Side-chain swaps in a minibinder designed against RimM

A loop glutamate, ringed by arginines from the binder, is the most distinctive residue of this site on the ribosome maturation factor RimM from Muribaculaceae. Nearby lie strands rich in hydrophobic side chains, which a 77-residue minibinder covers with two helices. All structures and binding effects described here are inferred by computation rather than observed.

Target sequence: MIKASELTAIGAIIKPHGVKGEMVINLRDDRIDIERTECIVMDIDGIYVPFFIENVRQKGRESYIIAIEGITSDTAAAEFNGKTVYALREHMAEMTDESDDGFYASDLIGFKAVKPDGTAIGVIDGIEDSTINVLAIIHADNDRTVYMPLADEFITDIDPDRQIITFDAPDGIESL

Starting binder: MRRRREELEALREAQRAAREAFREGGTVEFPFPDPDTGEYVIVTVTAPPNPSPAEIAAQIDRAFARAERELERRRRR

This is the structural model for those sequences.
């Protein structure tokens, strides 16, 4: 059985396309090449179920039209409207250019998280990516856990040589 | 070691077989092999008439999870 810890959210099913079971998927990032995998995962009645892609074609920069094995009518396709689409983490290297910026969210595990003035937030000890909004799990002082969004608006610097990441986030994110 | 790949291929084939078998609903049996030993557990999958593709896939995955737990239980003995 596929566990949530093996998955990362890559996008969502939007709507049926046509009457033969195709559907529109929007990906969270235009660097994800869904054509490089045959397997996506969705939550069906509380379990993570693999679905197998027969055909894919690009519709826009982050949107694709996909055909899933066994889904051959618009009525069947509509059952997937709004569902989050996951990929197995082990497949993500193939779906993204490995020479792109060179960093996945999981590469940040072990990094020190600091504020812009150098004040320590803590150490990243995990990644929460069960939703499209990816969060760093930061082990802070006093054994507090801080969930920090991995979003460009909050990240001001990443120093891979020193393993330091700088977050400029509003007060109150740390209390969630 | 390609255990995840073999598991996905087995799930894919089970989904294909189940779609044909469940047009009128009912129960089908699938062998679920242990990739390490070659032993088999027989799994059963039951669906109502005219199950949706999502229901078929979910029932197959639940059946494979039960078989996986049974094989783990046997190994601990």
């Amino acid at each position: 059985m596929i566990k949530a810890s093996e998955l990362t959210a890559i996008g969502a099913i939007i709507k049926p396309h046509g009457v033969k079971g195709e559907m529109v998927i929007n990906l969270r990032d235009d660097r994800i090449d869904i054509e490089r995998t045959e397997c996506i995962v969705m939550d069906i009645d509380g379990i993570y179920v693999p679905f197998f892609i027969e055909n894919v074609r690009q519709k826009g920069r982050e949107s694709y039209i996909i055909a899933i094995e066994g889904i051959t009518s618009d009525t069947a396709a509509a059952e997937f409207n709004g569902k989050t689409v996951y990929a197995l983490r082990e497949h993500m290297a193939e779906m993204t250019d490995e020479s792109d910026d060179g960093f996945y969210a999981s590469d940040l595990i072990g990094f020190k998280a600091v504020k812009p003035d150098g004040t320590a937030i803590g150490v990243i000890d995990g990644i929460e990516d069960s939703t499209i909004n990816v969060l760093a799990i930061i082990h802070a002082d006093n054994d507090r856990t801080v969930y920090m969004p991995l979003a460009d608006e909050f990240i001001t610097d990443i120093d891979p040589d020193r393993q330091i990441i700088t977050f400029d986030a509003p007060d109150g994110i740390e209390s969630l | 070691m390609r255990r995840r790949r073999e598991e996905l291929e087995a799930l894919r084939e089970a989904q294909r077989a189940a779609r044909e078998a469940f047009r009128e609903g009912g129960t089908v049996e699938f062998p679920f092999p242990d990739p390490d030993t070659g032993e088999y557990v027989i799994v059963t999958v039951t669906a109502p008439p005219n199950p949706s593709p999502a229901e078929i896939a979910a029932q197959i995955d639940r059946a494979f999870a039960r078989a996986e737990r049974e094989l783990e239980r046997r190994r601990r003995r």

On the binder's first helix, Arg12, Arg16 and Arg19 form salt bridges with that glutamate, target Glu69, while Leu8 and Gln15 lie against target Pro50 and Phe52. On the second helix, Pro53, Ala54, Ala57 and Ala58 cover a patch that includes target Ile44, Phe51, Ile71 and Phe80. Each candidate is made from, and compared with, the current lead, initially the starting binder.

Swapping binder Arg12 to Lys and Ala57 to Val is a predicted setback. In the lead, Arg12 pairs with target Glu38 and Glu69, and Ala57 rests on target Phe51. The candidate cannot be placed reliably, so its contacts are unknown. Lysine may bridge the acids less well, or valine may crowd the ring.

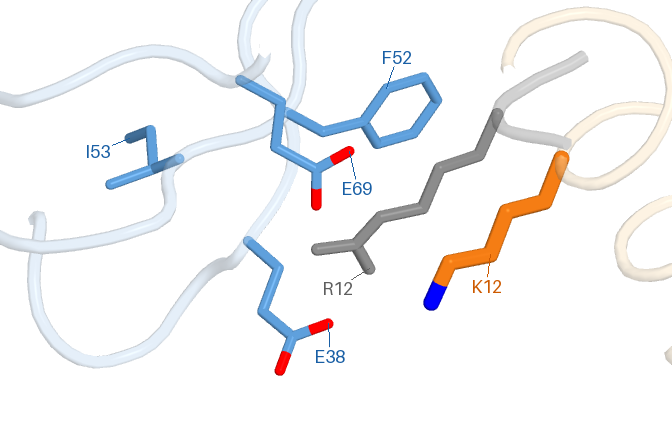
Binder Arg12 to Lys, overlaid on the lead's pose near target Glu38 and Glu69, with the old side chain gray, the new one orange and target residues blue. These views use one predicted model apiece and draw its polar contacts as dashes; the description keeps to bonds found in a majority of the models.

With binder Arg19 to Ser and Pro53 to Ser, the modelled interaction suffers. Arg19 normally pairs with target Glu69, and Pro53 fits against target Gly70, Ile71 and Ala76. No dependable pose emerges. Serine offers neither the charge of the first nor the nonpolar ring of the second, and either loss could be responsible.

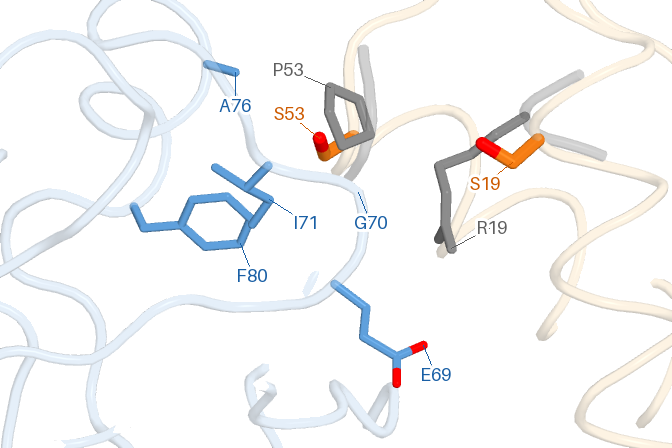
Binder Arg19 to Ser and Pro53 to Ser, overlaid on the lead's pose near target Glu69, Gly70, Ile71 and Ala76.

For binder Arg12 to Met, predicted binding deteriorates sharply, and the binder's position becomes uncertain. Methionine could in principle cover target Phe52 as arginine does, but it cannot form salt bridges with target Glu38 and Glu69. This lone swap suggests that those pairings help anchor the starting design.

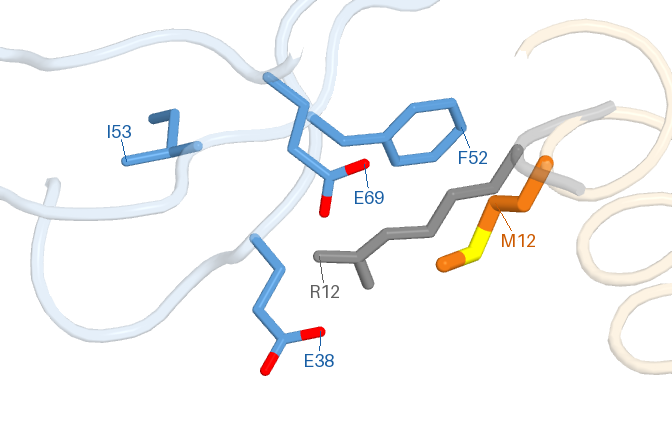
Binder Arg12 to Met, overlaid on the lead's pose near target Glu38, Phe52 and Glu69.

One would expect the candidate with binder Arg62 to Lys and Glu68 to Gln to bind about as tightly as the current lead. Lysine lies against target Ile47 as arginine does, and glutamine, like glutamate, only grazes target Met1. A new salt bridge from binder Arg4 to target Glu90 brings no evident net gain, and the swaps are not kept.

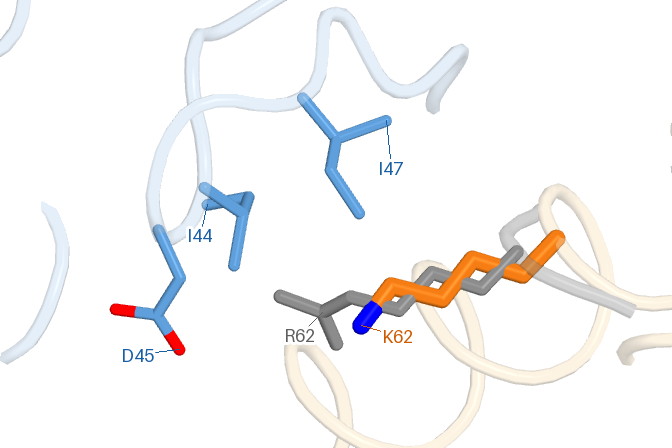
Binder Arg62 to Lys beside target Ile44, Asp45 and Ile47.

Binder Arg16 to Ile with Ala57 to Gly amounts to a computed setback, and the complex is not modelled with confidence. Isoleucine cannot replace the salt bridge to target Glu69, while glycine removes the methyl group resting on target Phe51 and tends to loosen helices. Their effects cannot be separated.

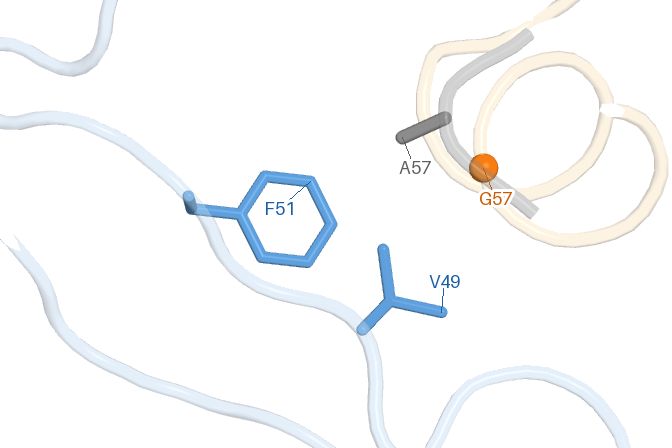
Binder Ala57 to Gly, overlaid on the lead's pose near target Val49 and Phe51.

After swapping binder Gln15 to Glu and Glu68 to Asp, the predicted interaction weakens. In the lead, Gln15 hydrogen bonds to the backbone of target Pro50, and Glu68 hardly reaches target Met1. The candidate has no trustworthy pose. One possible cause is that charged glutamate cannot donate a hydrogen bond to a backbone carbonyl, although Asp68 may also contribute.

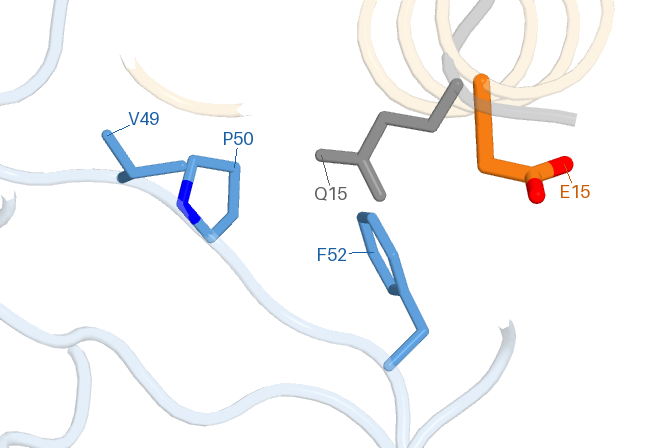
Binder Gln15 to Glu, overlaid on the lead's pose near target Pro50 and Phe52.

For binder Ala57 to Lys and Ala65 to Arg, computed binding declines. The alanines sit against target Phe51 and Met1, respectively. Long, charged side chains may fit poorly in such close nonpolar contacts, but without a reliable placement this remains conjecture.

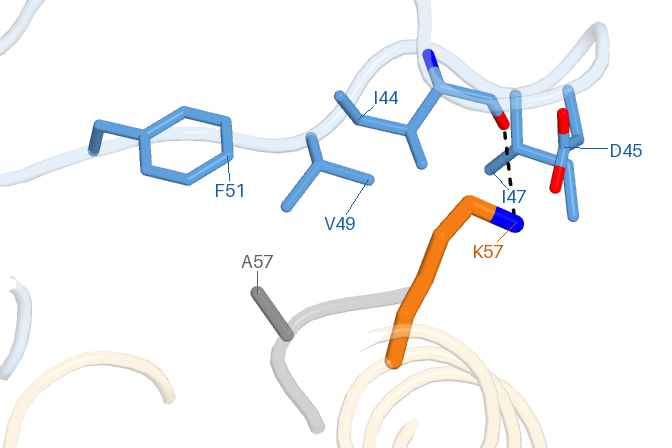
Binder Ala57 to Lys with target Ile44, Val49 and Phe51.

The candidate carrying binder Leu8 to Glu and Leu11 to Ile is expected to bind far more weakly. Leu8 occupies a hydrophobic patch of target Cys39, Pro50 and Phe52, which Leu11 only skims. The new contacts are unresolved. The cost of burying a carboxylate there is a plausible explanation, though neither swap is tested alone.

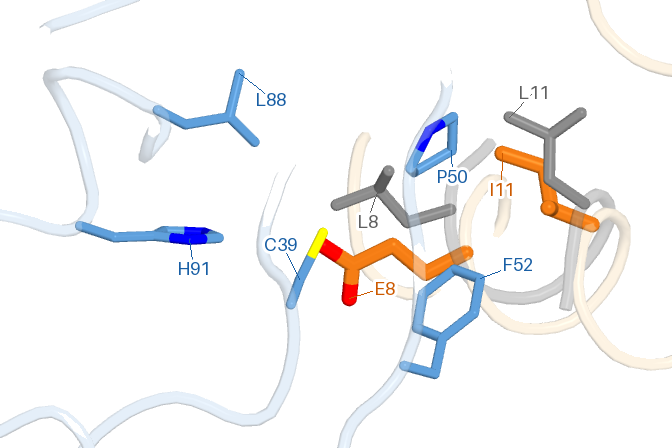
Binder Leu8 to Glu and Leu11 to Ile, overlaid on the lead's pose near target Cys39, Pro50 and Phe52.

Swapping binder Arg62 to Tyr is predicted to be a neutral change. The side chain leaves target Ile47 for target Met1, and binder Arg19 adds packing against target Glu69. One nonpolar contact apparently substitutes for another, and the starting binder remains the lead.

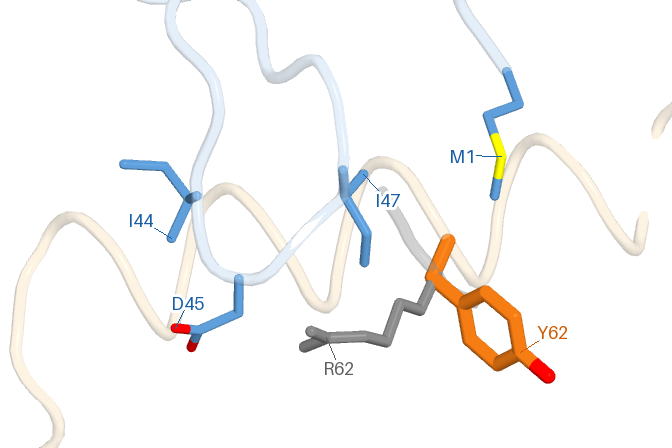
Binder Arg62 to Tyr with target Met1, Asp45 and Ile47.

With binder Asp61 to Ala, the modelled interaction benefits. Aspartate makes only glancing contact with target Met1, Ile47, Tyr48 and Pro50, and alanine is similarly loose beside target Ile47, Tyr48 and Val49. The gain probably comes from removing a charge from hydrophobic surroundings. Binder Arg62 also acquires a hydrogen bond to the backbone of target Asp45. This candidate becomes the current lead.

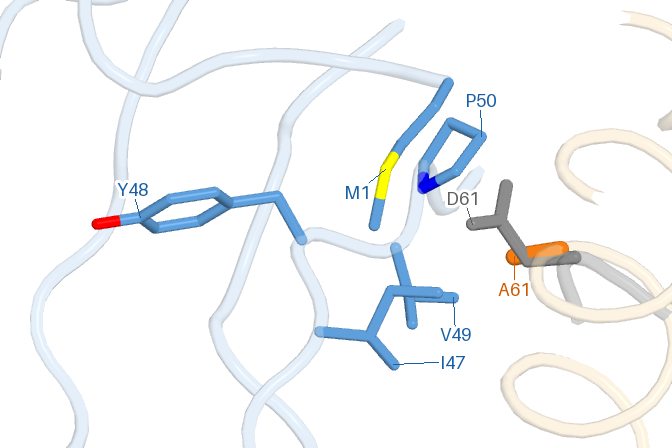
Binder Asp61 to Ala facing target Ile47, Tyr48, Val49 and Pro50.

For binder Ala61 to Leu, predicted binding deteriorates. Leucine makes fuller contact with target Ile47 and Val49, and binder Arg4 pairs with target Glu90, but binder Glu68 loses the hydrogen bond it makes in the lead to the backbone of target Met1. The larger side chain may shift the helix enough to outweigh its extra packing.

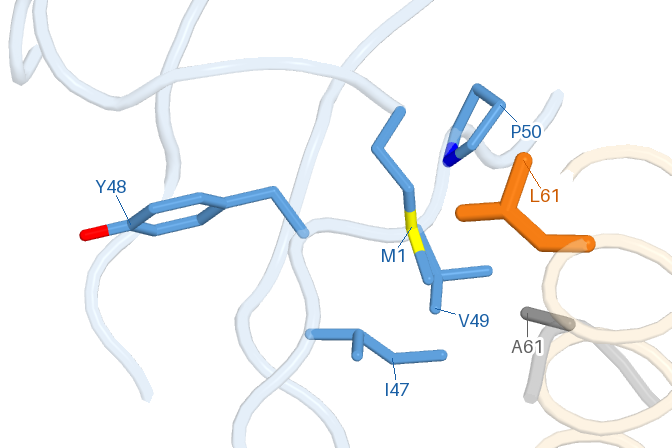
Binder Ala61 to Leu with target Met1, Ile47 and Val49.

One would expect the candidate with binder Arg5 to Glu and Ala54 to Met to bind more tightly. Methionine keeps alanine's contacts with target Ile44 and Phe80 and extends to target Glu79 and Lys83. Glu5, replacing an arginine with no stable partner, hydrogen bonds to target His91, although it sits near the like charge of target Glu90. Binder Arg4 and Ala61 also settle against target Leu88 and Val49, respectively. Either swap could account for the gain, and both pass into the new lead.

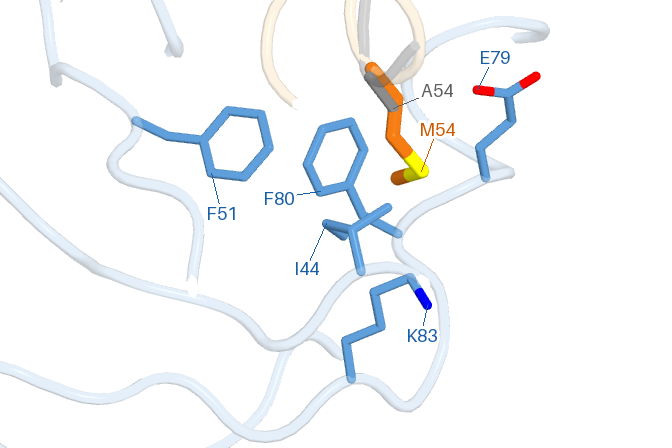
Binder Ala54 to Met among target Ile44, Glu79, Phe80 and Lys83.

Binder Met54 to Leu is a predicted setback. Leucine still meets target Ile44, Glu79 and Phe80 but no longer reaches target Lys83. Since both side chains are hydrophobic, methionine's length and flexibility seem to be what suits this patch.

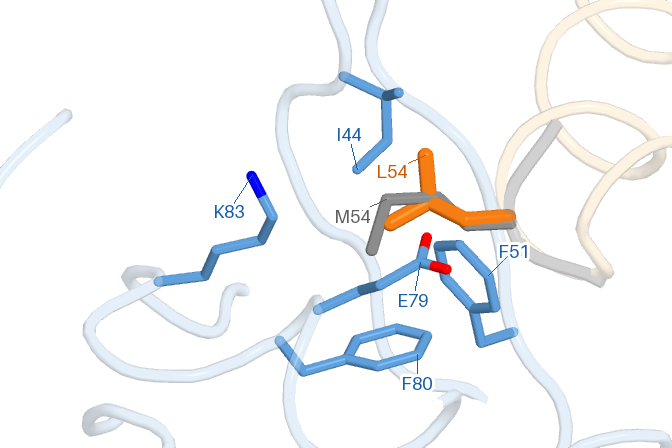
Binder Met54 to Leu among target Ile44, Glu79, Phe80 and Lys83.

On swapping binder Arg12 to Glu, the computed interaction suffers. Contact with target Phe52 survives, but the salt bridges to target Glu38 and Glu69 vanish, and the new carboxylate lies close to Glu69, where repulsion is likely. The drop is milder than with methionine, but the leads differ, so the two cannot be ranked directly.

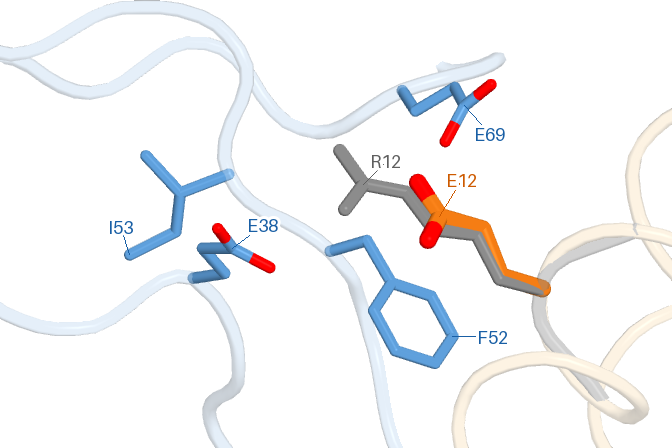
Binder Arg12 to Glu near target Glu38, Phe52 and Glu69.

For binder Ala61 to Val, predicted binding is essentially unchanged. Valine adds target Ile47 to alanine's contact with target Val49. Leucine touches the same residues, so extra packing here appears to earn little, with modest bulk merely tolerated. The lead keeps alanine.

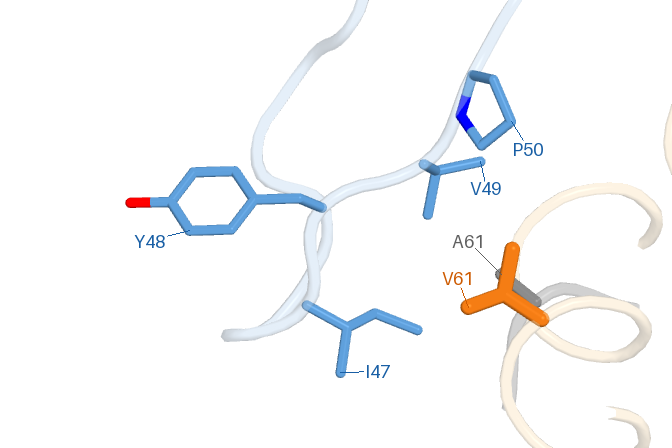
Binder Ala61 to Val facing target Ile47, Tyr48 and Val49.

The candidate with binder Pro53 to Val is expected to bind more weakly. Valine stays against target Gly70 and Ile71 but loses target Ala76. Proline's ring may fit this surface better, and its rigidity may also steady the start of the second helix.

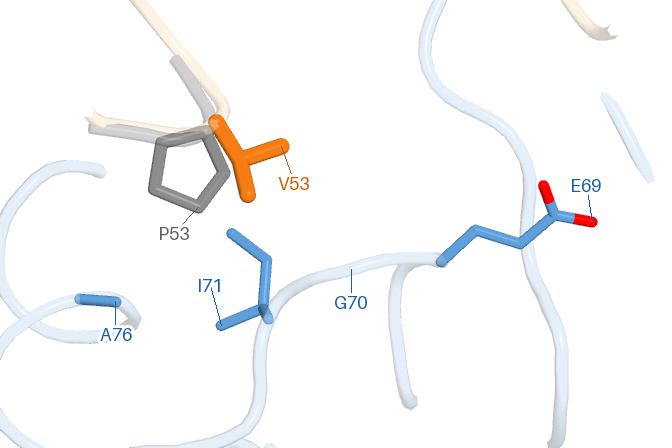
Binder Pro53 to Val beside target Gly70, Ile71 and Ala76.

Combining binder Met54 to Leu with Glu68 to Val gives a large predicted setback. Leucine again loses target Lys83, and valine cannot make glutamate's hydrogen bond to the backbone of target Met1. New contacts from Leu54 to target Phe51 and from binder Arg62 to target Asp45 do not compensate. Because Leu54 alone costs less in the same lead, the additional loss points to position 68.

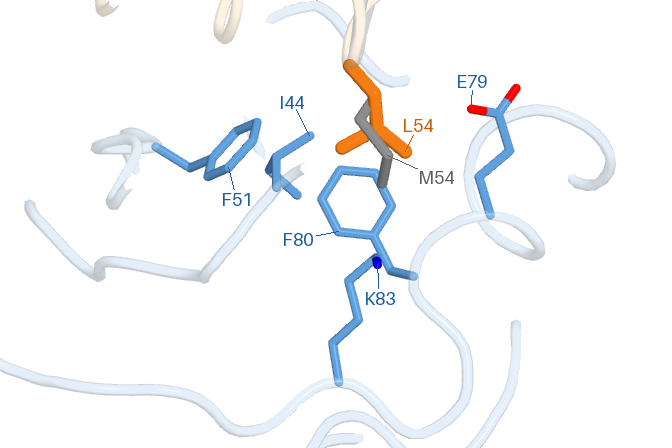
Binder Met54 to Leu with target Ile44, Phe51, Phe80 and Lys83.

With binder Glu7 to Asp and Ala65 to Asn, the modelled interaction benefits. Asp7 lies against target Met1, which Glu7 only brushes, and Asn65 replaces alanine's nonpolar contact with a hydrogen bond to the Met1 backbone. Binder Leu11 also closes onto target Met1 and Phe52, and binder Arg4 pairs with target Glu90. The swaps may jointly secure the target's amino terminus, and both are kept.

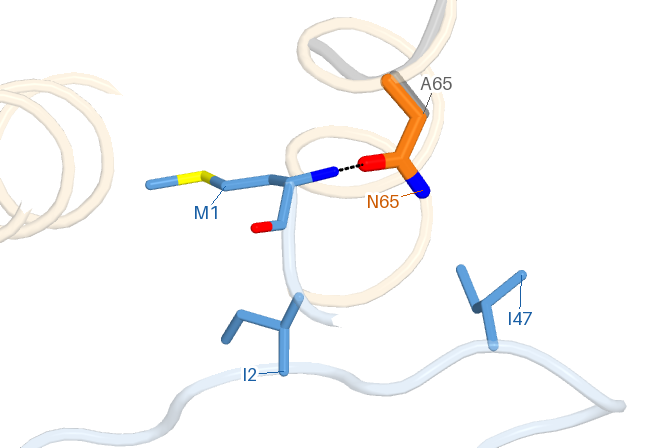
Binder Ala65 to Asn near target Met1, Ile2 and Ile47.

This last candidate is the best overall, with a confidently modelled interface and far better predicted binding than the starting binder. It carries Arg5 to Glu, Glu7 to Asp, Ala54 to Met, Asp61 to Ala and Ala65 to Asn.

Final binder: MRRREEDLEALREAQRAAREAFREGGTVEFPFPDPDTGEYVIVTVTAPPNPSPMEIAAQIARAFNRAERELERRRRR

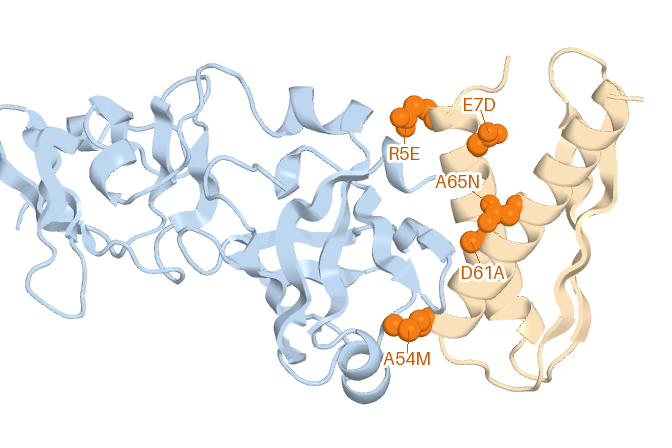
The whole final complex, with the target pale blue, the binder pale orange and the side chains that differ from the start as orange spheres.

On the binder's first helix, the predictions favor arginines facing the target's acidic patch, most clearly Arg12 at target Glu38 and Glu69. Paired swaps give weaker support to Arg16 and Arg19, to a hydrophobic residue at position 8, and to a hydrogen bond donor at position 15 for the backbone of target Pro50.

On the second helix, they favor proline at 53, a long, flexible methionine at 54 that reaches target Lys83, and a small, uncharged residue at 61. Alanine seems suitable at 57, although it is only ever replaced alongside another swap. Polar side chains that hydrogen bond to the backbone of target Met1 appear useful at 68 and possibly 65, while position 62 tolerates lysine or tyrosine. The predictions argue against neutralizing or reversing the charge at 12, placing carboxylates against the target's hydrophobic strands, and adding bulk at 61 simply to gain contact.